# Substitutions in a nanobody against ribosomal protein S6

The target was 30S ribosomal protein S6 from Anthocerotibacteraceae.

Target sequence: MNLQVLMRRYEAMYILRPTLTEEELEQSVNLFEQTLRSQGVEDLATERRGKRRLAYEIQKNKEGIYIQMTYSATGPINAELERMLRLNESVLRHSIFREGDE

Starting nanobody, numbered sequentially along the chain: QVQLQESGGGSVQAGGSLKLSCAASGRTFSSLTVGWFRQAPGQDREFVATISKGGRTNYADSVKGRFTISRDNAKNTGYLQMNSLKPEDTAVYYCAARRGFSARDPDFYDYWGQGTQVTVSS

In silico complex, binder last:
């Protein structure tokens, strides 16, 4: 066992279609949170950053709903979240950042 | 909740230097990642540099070795020292900030200044 594999801090930002109802928004966020929890992440926090104008139109949307999730984890746990964000039709754009990366 | 104001832009000949400042008003500057972006007419906003709240810096390849981003949290001010300027550096320069880790995509920045013009003549 390699005890040098440390907890790392992650930030996932994703932008949802502005046309989602509040219920649809909550269901989408809950799904992504549940995905992370099933991977055993710690200190998961979600912030709704609100509806904002996009720098560039995406799929004919000029606005999007910004969601930030922050969490701690070991190992490469982000693959499933990345896949779900990429494939979800409500997600216009996403990015996952790691503390200390460029 | 945070307001950013750039200063220090102007005209300079190729090879010259300018130092841009980004003055922040608000109580949380030290907790923000600061970035600089630039936009030439008819082009998309381009990443230039970031400095994290802990001081880690990152640069676009086109400016590495010529530009230096820095911050002074006591003065709530970020800086961009631009040396060896080229005509290609001509653009409106924007200071931006976000609550989060360093990012290159302008869509993930929360606060923006109004921009300052930098013009580099050959």
């Amino acid at each position: 066992m390699n005890l040098q594999v440390l907890m790392r801090r992650y930030e996932a930002m994703y932008i949802l279609r502005p046309t989602l109802t509040e219920e649809e928004l909550e269901q989408s966020v809950n799904l992504f949170e549940q995905t992370l929890r099933s991977q055993g992440v710690e200190d998961l926090a979600t912030e709704r950053r609100g509806k904002r104008r996009l720098a560039y139109e995406i799929q004919k949307n000029k606005e999007g709903i910004y969601i930030q999730m922050t969490y701690s984890a070991t190992g490469p746990i982000n693959a499933e979240l990345e896949r779900m964000l990429r494939l979800n039709e409500s997600v216009l754009r996403h990015s996952i950042f790691r503390e200390g990366d460029e | 909740q945070v307001q950013l104001q750039e200063s220090g832009g102007g005209s300079v000949q190729a090879g010259g230097s300018l130092k841009l400042s980004c003055a922040a008003s608000g109580r949380t500057f030290s907790s923000l990642t600061v970035g600089w972006f630039r936009q030439a007419p008819g082009q998309d906003r381009e990443f230039v540099a970031t400095i994290s709240k802990g001081g880690r810096t990152n640069y676009a390849d086109s400016v590495k070795g010529r530009f230096t981003i820095s911050r002074d949290n006591a003065k709530n001010t970020g800086y961009l020292q631009m040396n060896s300027l080229k005509p290609e550096d001509t653009a409106v320069y924007y200071c931006a900030a976000r609550r989060g880790f360093s990012a290159r995509d302008p869509d993930f920045y929360d606060y923006w200044g109004q921009g300052t013009q930098v013009t580099v003549s050959s």

Every structure and binding effect here was predicted computationally, and none was measured.

## D107M

The binder bearing D107M was predicted to stick to the target far better than the starting design. In CDR3, aspartate had formed a salt bridge with target R93 and a hydrogen bond to the A55 backbone. Methionine gave these up and nestled against target I15, L54, A55, Y56 and I58, keeping the backbone hydrogen bond to Y66. This largely hydrophobic patch apparently preferred a nonpolar partner. The variant became the parent.

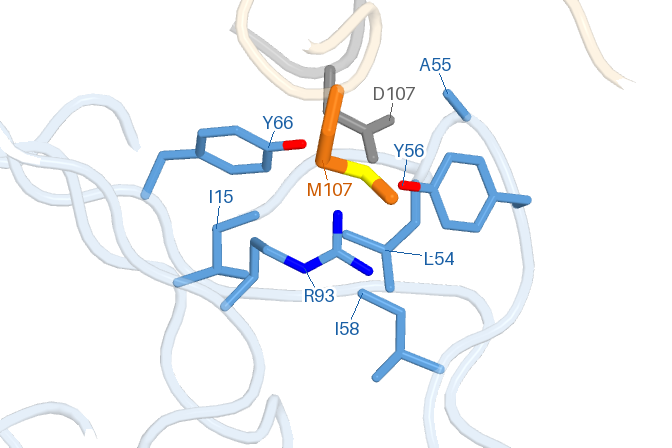
D107M beside target I15, L54, Y56, I58 and R93, with the old side chain gray, the new one orange and target residues blue. Each close-up shows one of several predicted models, with close polar atoms joined by dashes; some don't hold up in repeat predictions, and the text doesn't count them.

## R56Q and R98Q

With R56Q and R98Q, predicted binding was much poorer. In CDR2, Q56 kept a hydrogen bond to the target G100 backbone but let go of E102. In CDR3, Q98 lost arginine's salt bridge to target E11. Either loss could have been responsible.

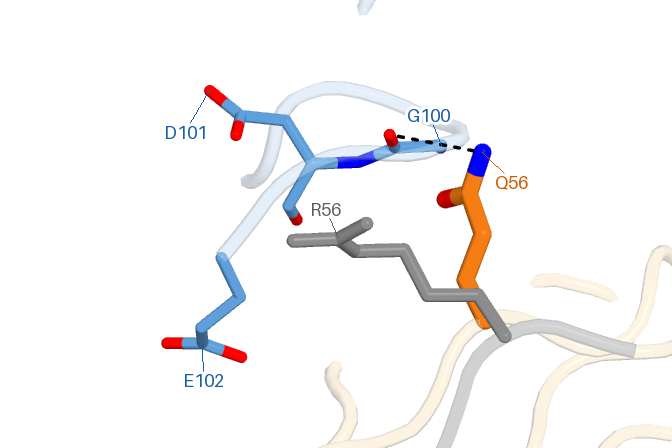
R56Q near target G100, D101 and E102.

## G100F and D110I

Relative to the parent, the variant with G100F and D110I probably bound about the same. Within CDR3, F100 rested on target E11, Q68 and T70, where glycine had made little contact. I110 exchanged salt bridges with target R49 and R52 for packing against them and Y66. Gains and losses may have cancelled, and neither substitution was kept.

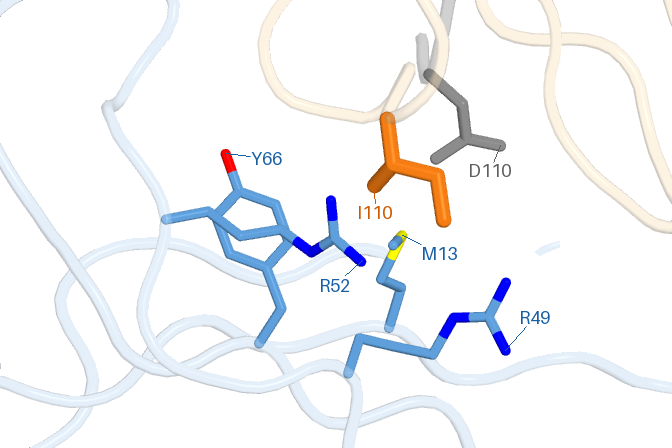
D110I with target M13, R49, R52 and Y66.

## R98Y and M107Y

In the prediction, R98Y with M107Y seemed to strongly disfavor complex formation. Y98 lay against target E11 and M13, but offered E11 only a hydrogen bond in place of a salt bridge. Y107 reached target R93 while losing L54 and A55. The missing charge, a poorly fitting ring or both could explain it.

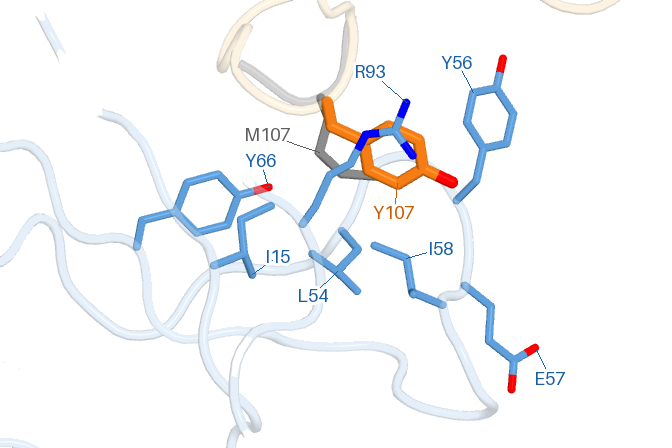
M107Y among target I15, L54, Y56, I58 and R93.

## S102A and A103N

Think of S102A with A103N, both in CDR3, as a predicted downgrade. A102 lost serine's contact with target E102, while N103 still touched target F97. A polar amide may suit that ring less well than a methyl group, though neither substitution was tested alone.

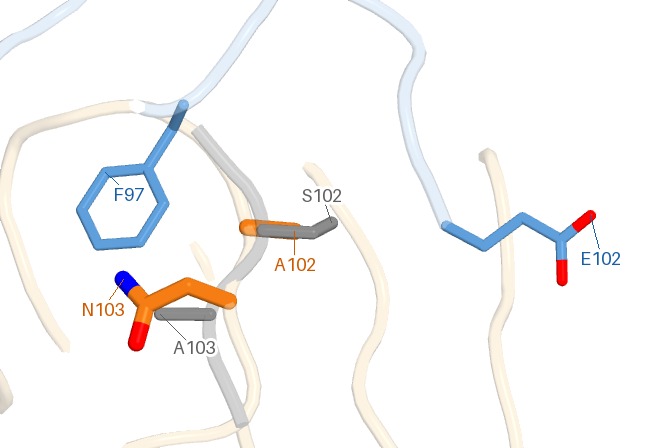
S102A and A103N near target F97 and E102.

## G100E

There was reason to expect that G100E made binding much weaker. The glutamate gained a salt bridge to target R49 and a hydrogen bond to Q68, but sat beside the negatively charged target E11. Binder R99 also lost its backbone hydrogen bond to R49. Since phenylalanine had been accommodated here alongside D110I, charge repulsion seemed a likelier cause than size.

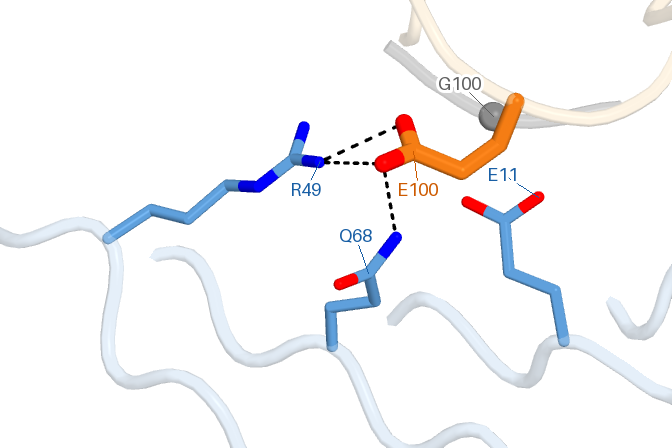
G100E among target E11, R49 and Q68.

## R98L

The binder bearing R98L was predicted to hold the target far less well than the parent. Leucine only grazed target M13, and the salt bridge to E11 was gone. This single substitution showed that the arginine mattered, probably because pairing with E11 outweighed the cost of sitting near the positive target R49.

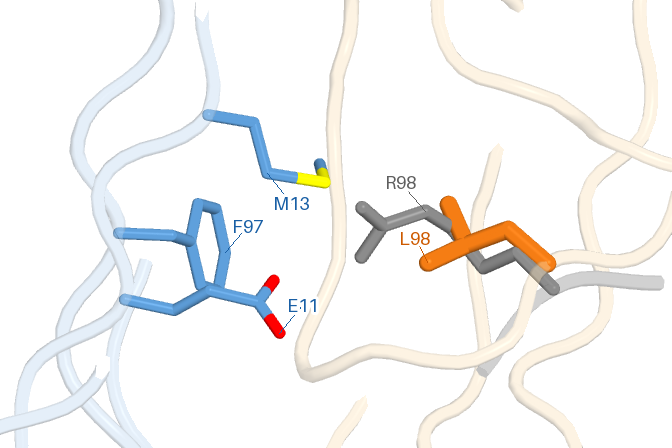
R98L with target E11, M13 and F97.

## A103F and F108T

With A103F and F108T in CDR3, binding was likely to be much poorer. In the parent, A103 touched target F97, and F108 covered M13, I15, R93, H94, S95 and F97. The variant could not be placed reliably on the target, so crowding at 103 and lost coverage at 108 were only guesses.

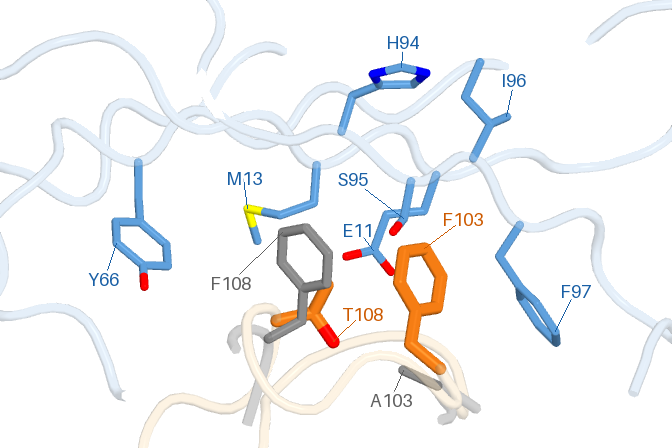
F108T and A103F with target M13, H94, S95 and F97.

## S52I, R56Y and D105S

Relative to the parent, the variant with S52I, R56Y and D105S probably bound far worse. In CDR2, I52 and Y56 gave up hydrogen bonds to the target's tail at G100 and E102. In CDR3, S105 lost aspartate's salt bridge to target R93 and hydrogen bond to target Y56. With polar contacts gone at both sites, the blame could not be divided.

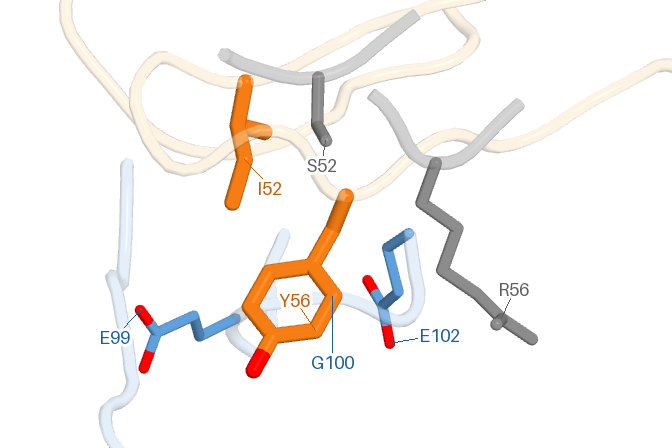
R56Y and S52I near target E99, G100 and E102.

## R99G, F101Y and A103V

The CDR3 combination R99G, F101Y and A103V seemed, computationally, to disfavor the complex heavily. G99 could not reproduce arginine's salt bridge to target E47. Y101 stayed on target E11 and F97 but lost R9 and Y10, while V103 still touched F97. Both the lost charge and the altered ring contacts were plausible causes.

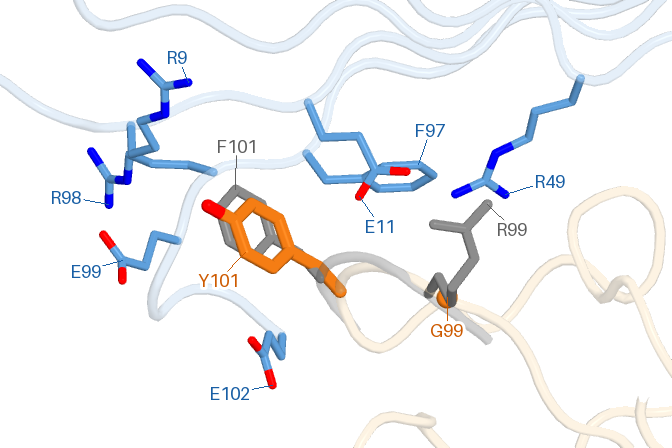
F101Y and R99G with target R9, E11, R49 and F97.

## T57P

Think of T57P as a neutral substitution for predicted binding. This CDR2 threonine only brushed target E102, and proline made no lasting contact. Binder S52 and R56 also lost some contact with E102 at no evident cost, suggesting those interactions were dispensable. The parent was retained.

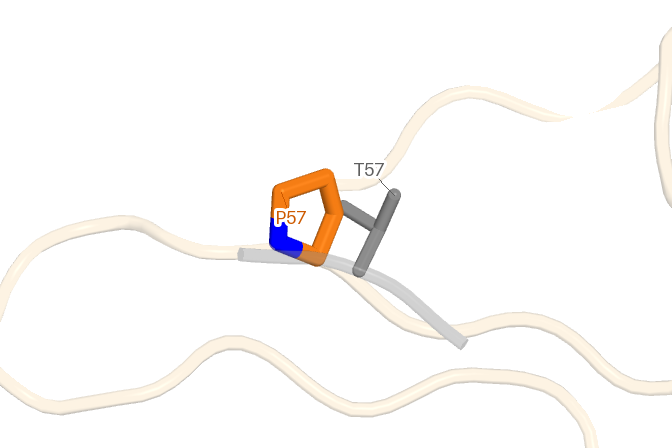
T57P, with no target residue close enough to be drawn.

## S31E and M107I

There was reason to expect that S31E with M107I strengthened binding. Position 31, in CDR1, had no stable target contact before or after. I107 kept target I15, L54, Y56 and I58 while releasing A55, and binder D105 now also packed against Y56. The branched side chain may have fitted better, but an indirect contribution from E31 could not be excluded. Both substitutions passed into the new parent.

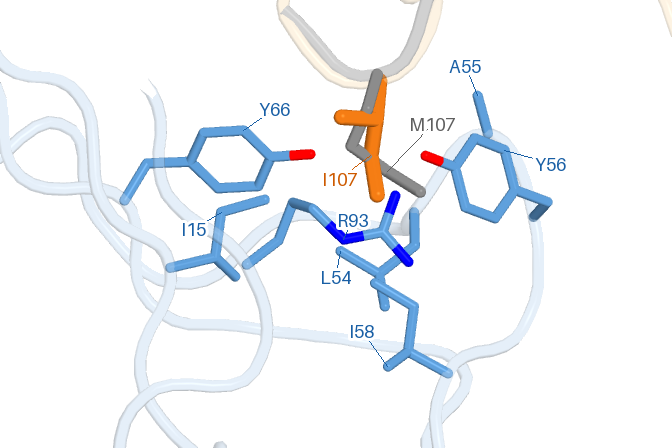
M107I against target I15, L54, Y56 and I58.

## A103S and I107D

The binder bearing A103S and I107D was modelled to stick far worse than the parent. S103 still touched target F97. D107 recovered its salt bridge to target R93 but abandoned I15, L54, Y56 and I58. Given the D107M result, losing that hydrophobic contact was probably the main problem.

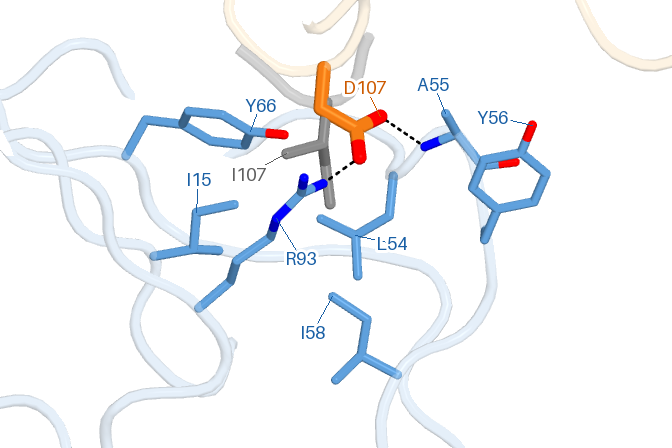
I107D with target I15, A55, Y56, I58 and R93.

## D105G

With D105G, expected binding was much poorer. Glycine removed the salt bridge to target R93, along with the hydrogen bond and packing against Y56. The carboxylate appeared to be an important anchor, although glycine may also have loosened CDR3.

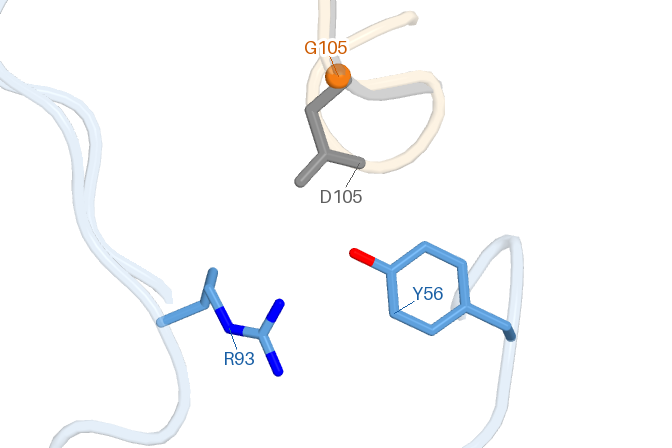
D105G beside target Y56 and R93.

## R104N, D105T and I107G

Relative to the parent, the variant with R104N, D105T and I107G probably bound much worse. R104, in CDR3, had no persistent target contact, but the other substitutions removed the charge facing target R93 and the side chain covering I15, L54, Y56 and I58. No trustworthy binding arrangement emerged, so the new contacts were unknown.

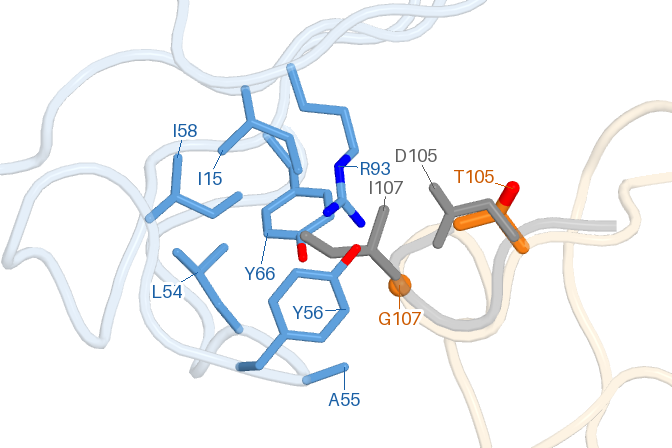
I107G and D105T with target I15, Y56, I58 and R93.

## N58G, I107L and F108Y

Together, N58G, I107L and F108Y seemed to favor complex formation in the model. G58, in CDR2, largely withdrew from target E102. L107 kept isoleucine's contacts and added target R93. Y108 lost target I15, R93 and H94 but stayed on M13, S95 and F97, hydrogen bonding to both the side chain and backbone of S95. Those bonds offered a plausible explanation, though no substitution was isolated. All three were carried forward.

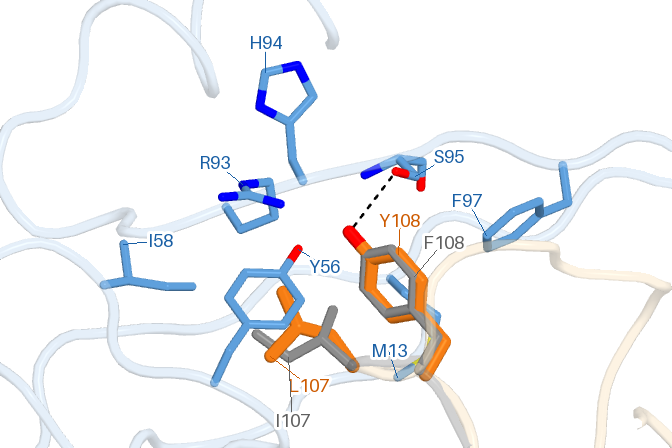
I107L and F108Y with target M13, Y56, I58, R93, S95 and F97.

## F101P

Think of F101P as a step down in predicted binding. Proline still touched target E11, F97, R98 and E99, but no longer reached R9 or Y10. Lacking a backbone NH, it also lost the hydrogen bond to E11. Both the ring's reach and that bond probably helped hold CDR3 against the target's strands.

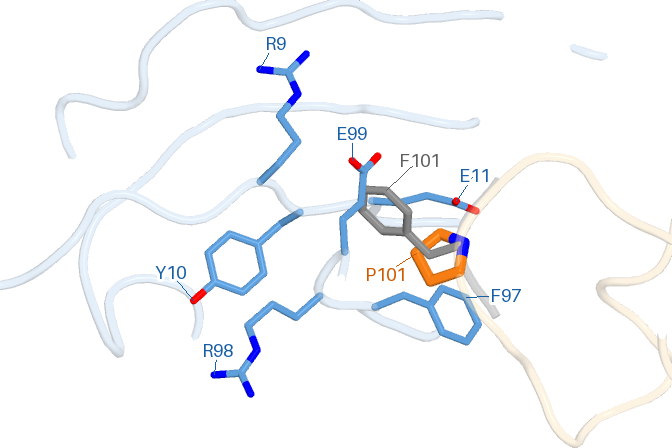
F101P with target R9, Y10, E11 and F97.

## F101G and L107A

There was reason to expect that F101G with L107A weakened binding greatly. G101 scarcely reached target E11 and E102, and A107 touched only Y66. Shrinking both hydrophobic side chains presumably left too little surface buried.

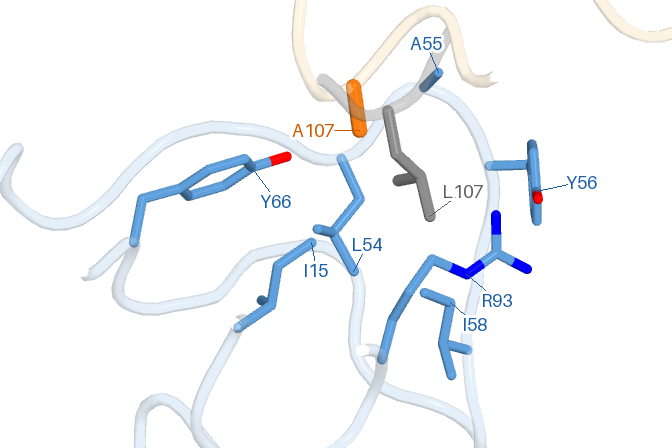
L107A with target I15, L54, Y56, I58 and Y66.

## R98T, F101Y and L107A

The binder bearing R98T, F101Y and L107A was predicted to stick far worse than the parent. It lacked the arginine that had paired with target E11 and the leucine that had covered the I15 patch. Its position on the target was too uncertain to assess new contacts, including those of Y101.

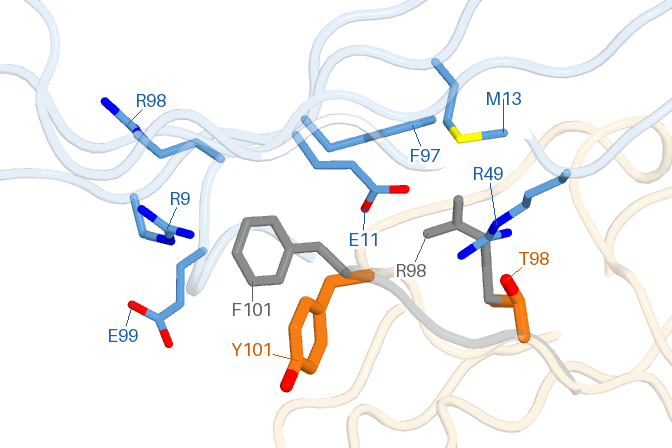
F101Y and R98T laid onto the earlier design's pose, near target R9, E11, R49 and F97.

## What the target wants from a binder

The best design carried S31E, N58G, D107L and F108Y. It had a confidently modelled interface and was predicted to bind far better than the starting nanobody.

Final sequence: QVQLQESGGGSVQAGGSLKLSCAASGRTFSELTVGWFRQAPGQDREFVATISKGGRTGYADSVKGRFTISRDNAKNTGYLQMNSLKPEDTAVYYCAARRGFSARDPLYYDYWGQGTQVTVSS

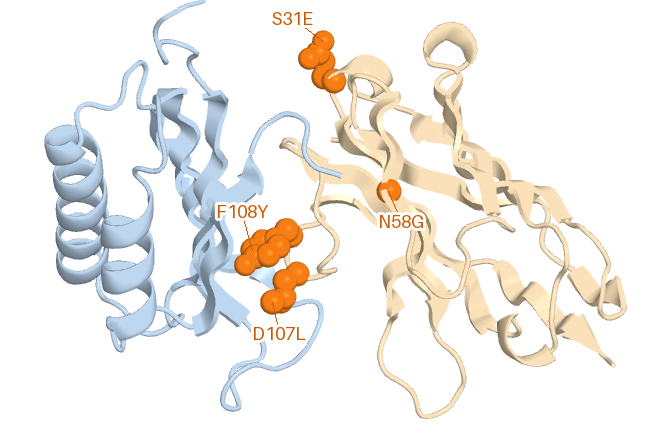
The final complex, with the target pale blue, the binder pale orange and side chains that differ from the start as orange spheres.

The predictions favored an interface carried mainly by CDR3. Binder position 107 wanted a sizeable aliphatic side chain, such as methionine, isoleucine or leucine, against target I15, L54, Y56 and I58. Aromatic rings suited two other sites: phenylalanine at 101 across target R9–E11 and F97–E99, and tyrosine at 108 by M13, S95 and F97, although that tyrosine was tested only in combination.

The clearest charge preferences were binder R98 opposite target E11 and binder D105 opposite R93. Binder R99, paired with target E47, and R56, on the target's tail, looked worth keeping on weaker evidence, as did the small A103.

The predictions argued against acidic residues at binder positions 100 and 107, removing the charge at 98 or 105, and trimming the hydrophobic anchors at 101 and 107. A salt bridge alone was no guarantee: D107 and E100 each formed one, yet both lowered predicted binding.